# Minibinder substitutions against an Actinomycetes multi-ubiquitin domain-containing protein

The target is a multi-ubiquitin domain-containing protein from Actinomycetes.

Target sequence: MSRPDGASASRPPRTYKIIVNGQERTVSTEKLSFEEVVSLAFDPVPTGPSVLITVSFRHADQKPAEGTITAGNSVKIKNRTVFSVTATDKS

Starting binder: SEEEDRRILRDDLELIIYVEKEYRKNGTVEASLWRAVYSAIKESVEAIRSEEYRRQAKEIAELARKAVSSKEKYKIMKKMRKLLEKVLQ

Computed backbone of the complex, before any changes:
């Protein structure tokens, strides 16, 4: 089990279980930036002059609860927020 | 803890409600959302403390593993939502 119970004395960071491209990820921040989500989806991150990366989110802890994000922007998350990240090469 | 398990079940239920709504709007269950629901169903099986409800959740998880069509997936989500509502009652 990856769930801690009754853990308050050392104040471990609050964690969130989210989904990125269908895979579970655990993070300890309540907001995730475009760049952080891309890094969760790809290792290494695709790069190049013709690479386009799109990030969409659903079930987020904000209004609107779904949409897309761009560089420099973040999403307020909750448990089971879902991200879809695509990389296309338009060469 | 029982409190943590109930919180997990509430979060999983909330996701299922969200995806049922998406199906009703779009007529399909998008693949990434289905993978998230399937993951949540499996998590819920581990968090349910009643042996009888846990057995029912395991049966639903097996149906979810085999599901192909969006209509099938929607029926499974409704079944799981109703079970979780009983567990959290």
């Amino acid at each position: 089990m990856s769930r801690p119970d009754g853990a308050s004395a050392s104040r471990p960071p609050r964690t969130y279980k989210i989904i990125v491209n269908g895979q579970e990820r655990t993070v300890s921040t309540e907001k995730l930036s475009f760049e952080e989500v891309v890094s969760l989806a790809f290792d290494p991150v695709p790069t190049g002059p013709s690479v386009l990366i799109t990030v969409s989110f659903r079930h987020a802890d904000q209004k609107p609860a779904e949409g897309t994000i761009t560089a420099g922007n973040s999403v307020k998350i909750k448990n089971r927020t879902v991200f879809s990240v695509t990389a296309t090469d338009k060469s | 803890s029982e409190e943590e398990d109930r919180r997990i079940l509430r979060d999983d239920l909330e996701l299922i409600i969200y995806v049922e709504k998406e199906y009703r709007k779009n007529g399909t269950v998008e693949a990434s959302l289905w993978r998230a629901v399937y993951s949540a169903i499996k998590e819920s099986v581990e968090a349910i403390r009643s042996e009888e409800y846990r057995r029912q959740a395991k049966e639903i998880a097996e149906l979810a593993r085999k599901a192909v069509s969006s209509k099938e997936k929607y029926k499974i989500m409704k079944k799981m939502r109703k079970l979780l509502e009983k567990v959290l009652q």

Nothing here has been measured, and all structures and effects on binding are computed predictions.

1. L15→D. The binder's L15, in helix 1, rests against target H59 and R80. The modelled interface deteriorates sharply, and the starting design remains the baseline. The mutant cannot be placed reliably on the target. Although aspartate could in principle pair with arginine, this site probably needs nonpolar bulk against the histidine ring and the arginine's long stem.

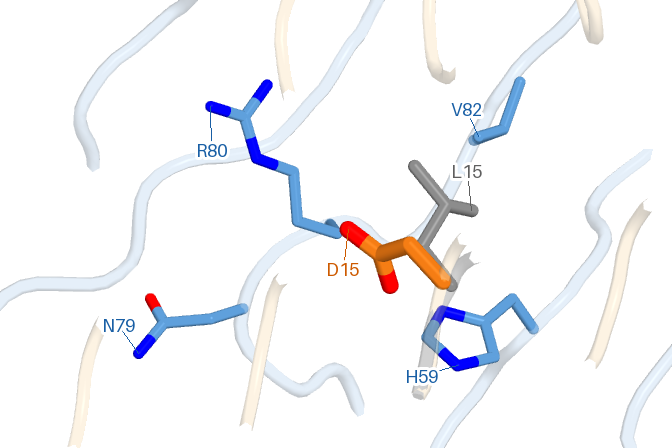
L15→D overlaid on the baseline pose near target H59, N79, R80 and V82, with the old side chain gray, the new one orange and target residues blue. The close-ups each come from a single predicted structure, whose polar contacts are dashed; the text follows the consensus of the predictions, so the two can differ.

2. D12→N. In helix 1 of the binder, D12 forms a salt bridge with target R80. The modelled interface is essentially unchanged, so the baseline stays. Asparagine hydrogen-bonds to R80 instead, while contacts with target R3 and S84 drop away elsewhere. The negative charge appears dispensable here.

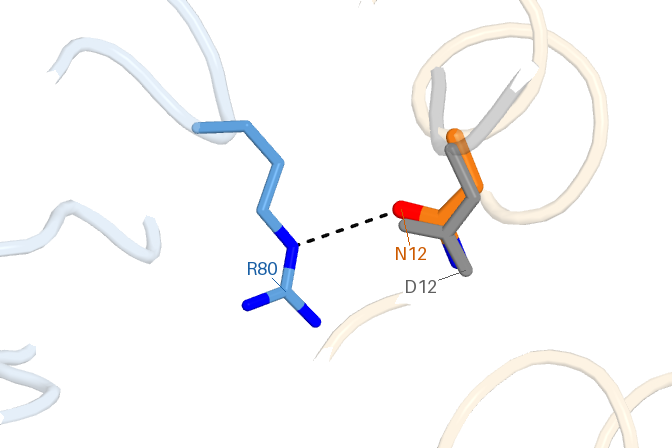
D12→N beside target R80.

3. L33→A. Binder L33, in helix 2, lies against target R58 and V82. A large deterioration of the modelled interface follows, and the substitution is dropped. No dependable binding pose emerges, perhaps because alanine's single methyl group cannot fill the space leucine occupies beside the target's strands.

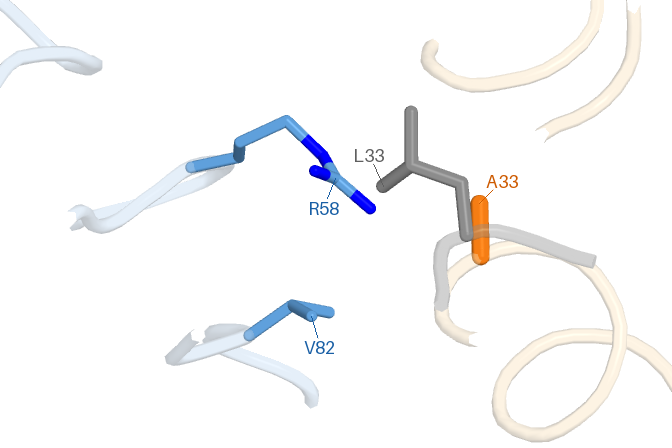
L33→A with target R58 and V82.

4. E46→Q. Binder E46, in helix 2, only grazes target R3. The modelled interface holds level, and the baseline is kept. Glutamine finds no lasting partner, and binder I8 also loses touch with R3, suggesting that this end of the target contributes little.

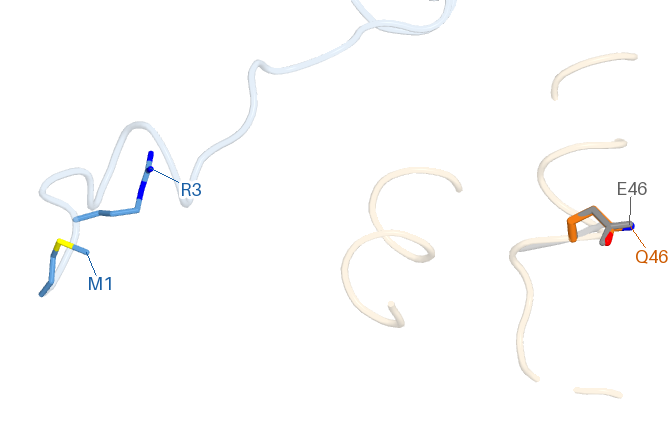
E46→Q near target M1 and R3.

5. E4→Q + Y18→F + A47→S. In binder helix 1, E4 brushes target P4 and D5, while Y18 leans on target R58 and H59 and hydrogen-bonds to E66. Binder A47, in helix 2, grazes target R3. The modelled interface improves, and this mutant becomes the baseline. F18 gives up the hydrogen bond but retains R58 and H59 and adds target V82. Q4 stays marginal, and S47 has no stable contact. Elsewhere, binder S32 and R35 engage target G22, while binder I8, S32 and L33 loosen from target R3, S84 and R58, respectively. The ring at 18 seems to matter more than its hydroxyl, but the gain cannot be assigned to any one substitution.

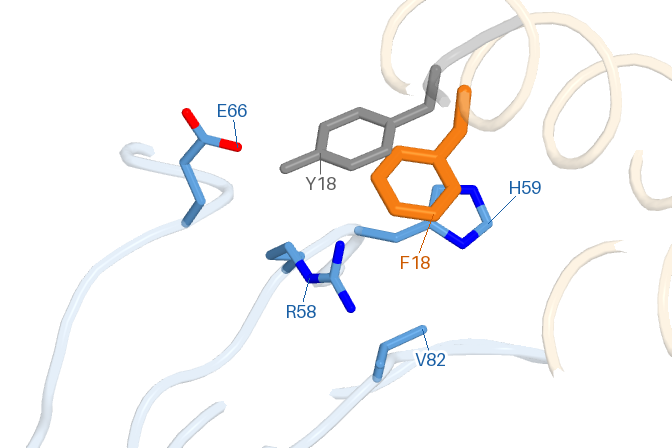
Y18→F among target R58, H59, E66 and V82.

6. R54→L. Binder R54 sits in helix 3 and has no persistent contact with the target. The modelled interface improves, so L54 joins the baseline. Leucine has no persistent contact either, which leaves the gain unexplained.

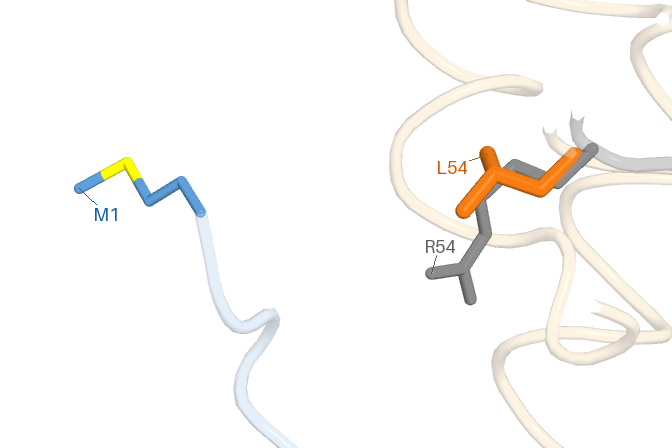
R54→L shown with target M1.

7. L15→F. In the current baseline, binder L15 rests against target R80. The result is an improvement in the modelled interface, and F15 is carried forward. Phenylalanine reaches target I19 and H59 as well as R80, although binder S1 and Q4 lose their contacts with target D5. The larger ring probably fills the site more fully, consistent with the loss seen for small, charged aspartate.

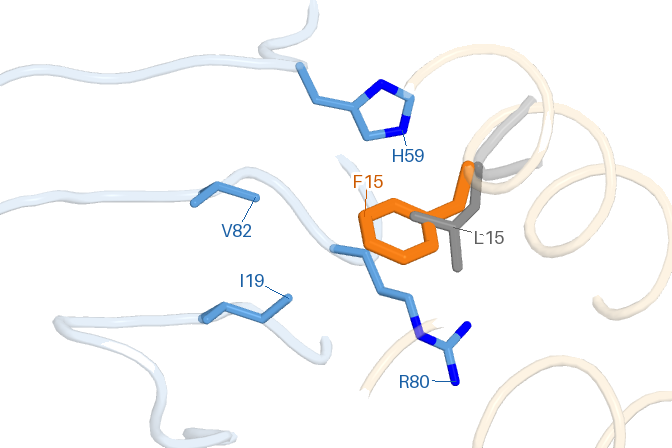
L15→F among target I19, H59, R80 and V82.

8. L33→N. Binder L33 now makes only light contact with target R58 and V82. The modelled interface deteriorates, and leucine stays. Asparagine touches the same residues just as lightly, so the contacts do not account for the difference. Taken with the alanine mutant, this suggests a need for nonpolar bulk, possibly to support the binder's own helix packing.

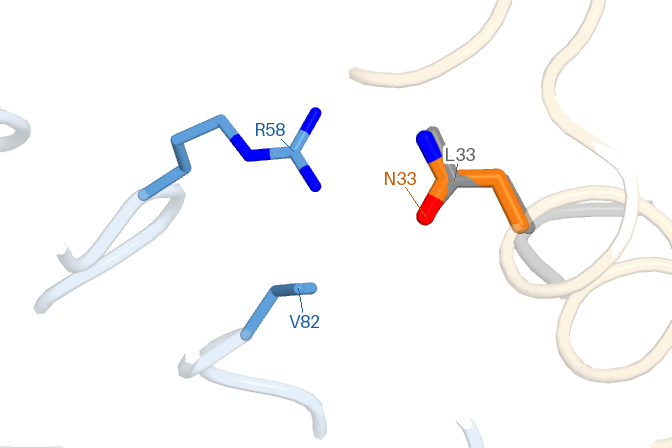
L33→N with target R58 and V82.

9. E22→Q. Binder E22, in helix 1, forms a salt bridge with target R58 but also lies near the negatively charged target E66. There is no appreciable change in the modelled interface, and the baseline stands. Glutamine hydrogen-bonds to R58, so the lost attraction and the relieved repulsion may roughly cancel.

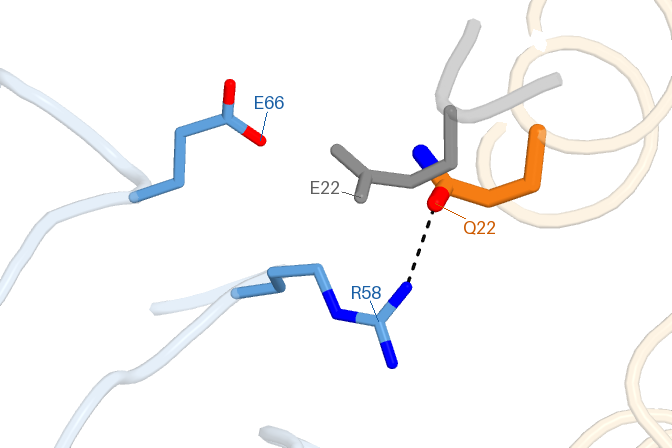
E22→Q with target R58 and E66.

10. K21→E + K25→R + E85→R. Binder K21 in helix 1 and E85 in helix 4 have no regular target partners, while K25 in helix 1 brushes target E66. The modelled interface comes out about the same, and none of the three is kept. R25 forms a salt bridge with E66, and the other two remain unengaged. An exposed ion pair may be worth little in competition with water, though the accompanying substitutions could mask an effect.

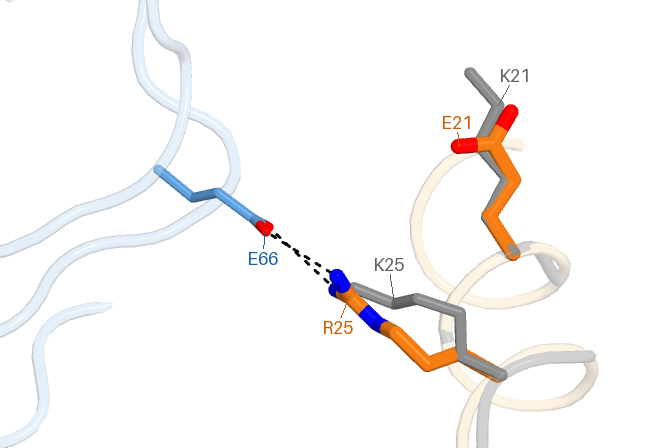
K25→R and K21→E near target E66.

11. K25→A. This time the binder's K25, with its slight contact to target E66, is changed alone. The modelled interface is largely unaffected, leaving the baseline in place. Alanine loses the contact, so a positive charge opposite E66 appears optional.

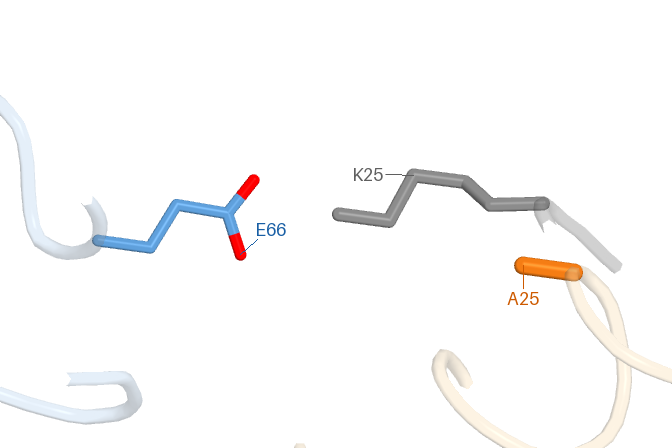
K25→A near target E66.

12. E14→D + F18→M + R35→K. In binder helix 1, E14 forms a salt bridge with target K78, and F18 lies against target R58 and H59. Binder R35, in helix 2, hydrogen-bonds to the backbone of target G22. The modelled interface deteriorates severely, and the mutant is set aside. The shorter D14 loses K78 and only skims H59, M18 retains H59 alone, and K35 merely brushes G22 and Q23. New contacts from binder D5 to target R3 and binder A40 to target R80 do not compensate. Three interactions weaken together, so this mutant cannot show which matters most.

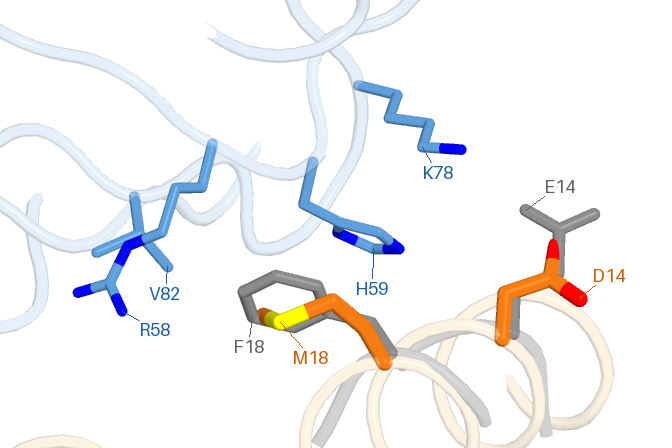
F18→M and E14→D with target R58, H59, K78 and V82.

13. E14→M + E30→L + E43→K. All three binder glutamates form salt bridges: E14 with target K78, E30 in a loop with target R58, and E43 in helix 2 with target K17 and R80. The modelled interface deteriorates greatly, and the glutamates are retained. The mutant has no reliable placement. Removing three acids and putting a lysine opposite two basic residues probably spoils the charge match, although the individual costs are unknown.

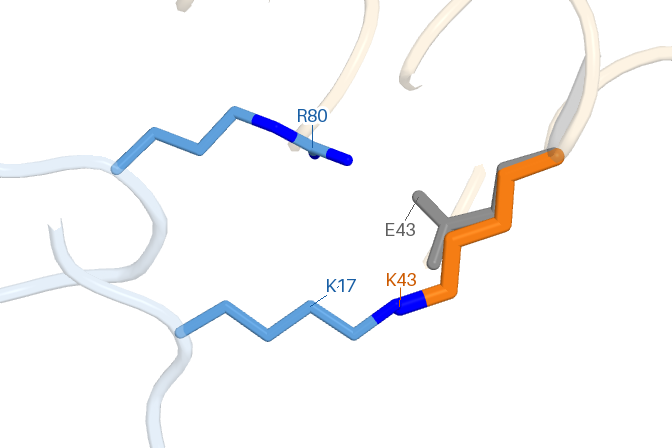
E43→K overlaid on the baseline pose beside target K17 and R80.

14. F18→M. Here binder F18, which lies against target R58 and H59, is the only residue replaced. A steep deterioration in the modelled interface results, and phenylalanine stays. Methionine keeps H59 but loses R58, despite an added hydrogen bond from binder S39 to target R80. This substitution alone could therefore account for the outcome of mutant 12. Tyrosine and phenylalanine both span R58 and H59, suggesting that a flat aromatic ring does what a flexible nonpolar chain cannot.

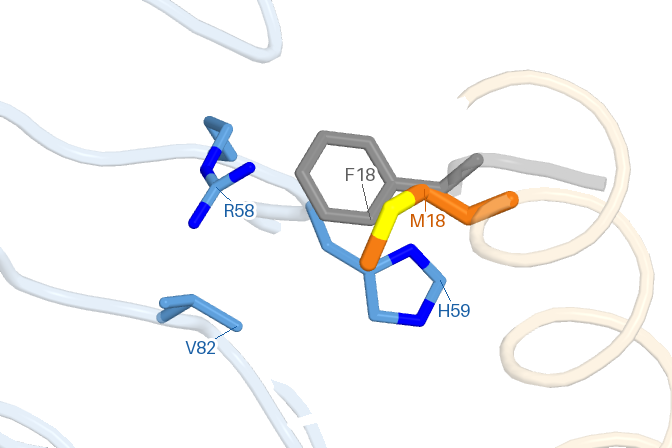
F18→M among target R58, H59 and V82.

15. D12→V. Binder D12 still forms its salt bridge with target R80. The modelled interface neither improves nor deteriorates noticeably, and the baseline is unchanged. Valine makes only glancing contact with R80. With asparagine also tolerated, neither a charge nor a hydrogen bond seems necessary here.

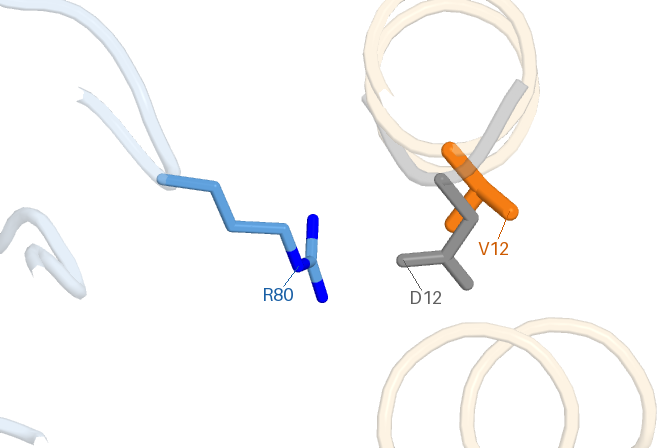
D12→V beside target R80.

16. D11→L + F15→L + E30→R. Binder D11, in helix 1, nestles against target N79 and hydrogen-bonds to it. Binder F15 covers target I19, H59 and R80, and binder E30 pairs with target R58. The modelled interface deteriorates heavily, so the baseline is retained. No trustworthy pose is found. Returning to leucine at 15 presumably gives up the earlier gain, but previous designs dock with it. The lost hydrogen bond and likely repulsion between R30 and R58 are thus plausible further causes.

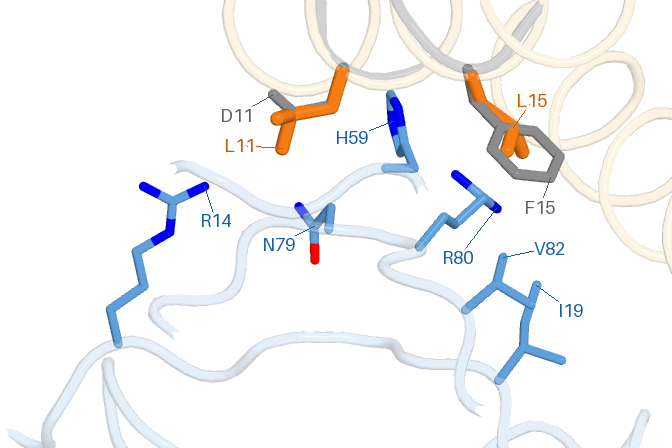
D11→L and F15→L overlaid on the baseline pose with target R14, I19, H59, N79, R80 and V82.

The best design overall is mutant 7, which carries E4→Q + L15→F + Y18→F + A47→S + R54→L. Its modelled interface is confidently predicted and greatly improved over the start.

Final binder: SEEQDRRILRDDLEFIIFVEKEYRKNGTVEASLWRAVYSAIKESVESIRSEEYLRQAKEIAELARKAVSSKEKYKIMKKMRKLLEKVLQ

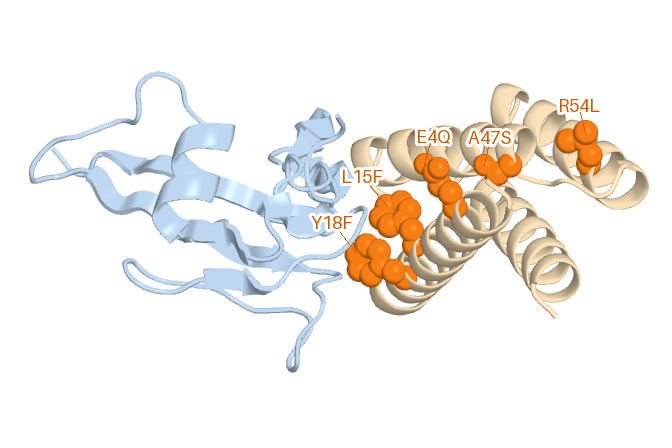
The final complex, with the target pale blue, the binder pale orange and side chains that differ from the start as orange spheres.

The predictions favor two aromatic rings on binder helix 1: phenylalanine at 15 against target I19, H59 and R80, and a ring at 18 across target R58 and H59. They also favor leucine at binder position 33, near target R58 and V82, and at 54, where the reason is unclear.

Around these, the favored design sets binder E14, E30 and E43 against the target's basic K78, R58, K17 and R80. Binder D11 and R35 add hydrogen bonds to target N79 and the G22 backbone. These five binder residues were changed only in combinations, so their individual importance is uncertain. Binder positions 12, 22, 25 and 46 tolerate the substitutions tried.

The predictions argue against aspartate at 15, methionine at 18, alanine or asparagine at 33, and combinations that strip away the binder's acids or point positive charge at the target's lysines and arginines.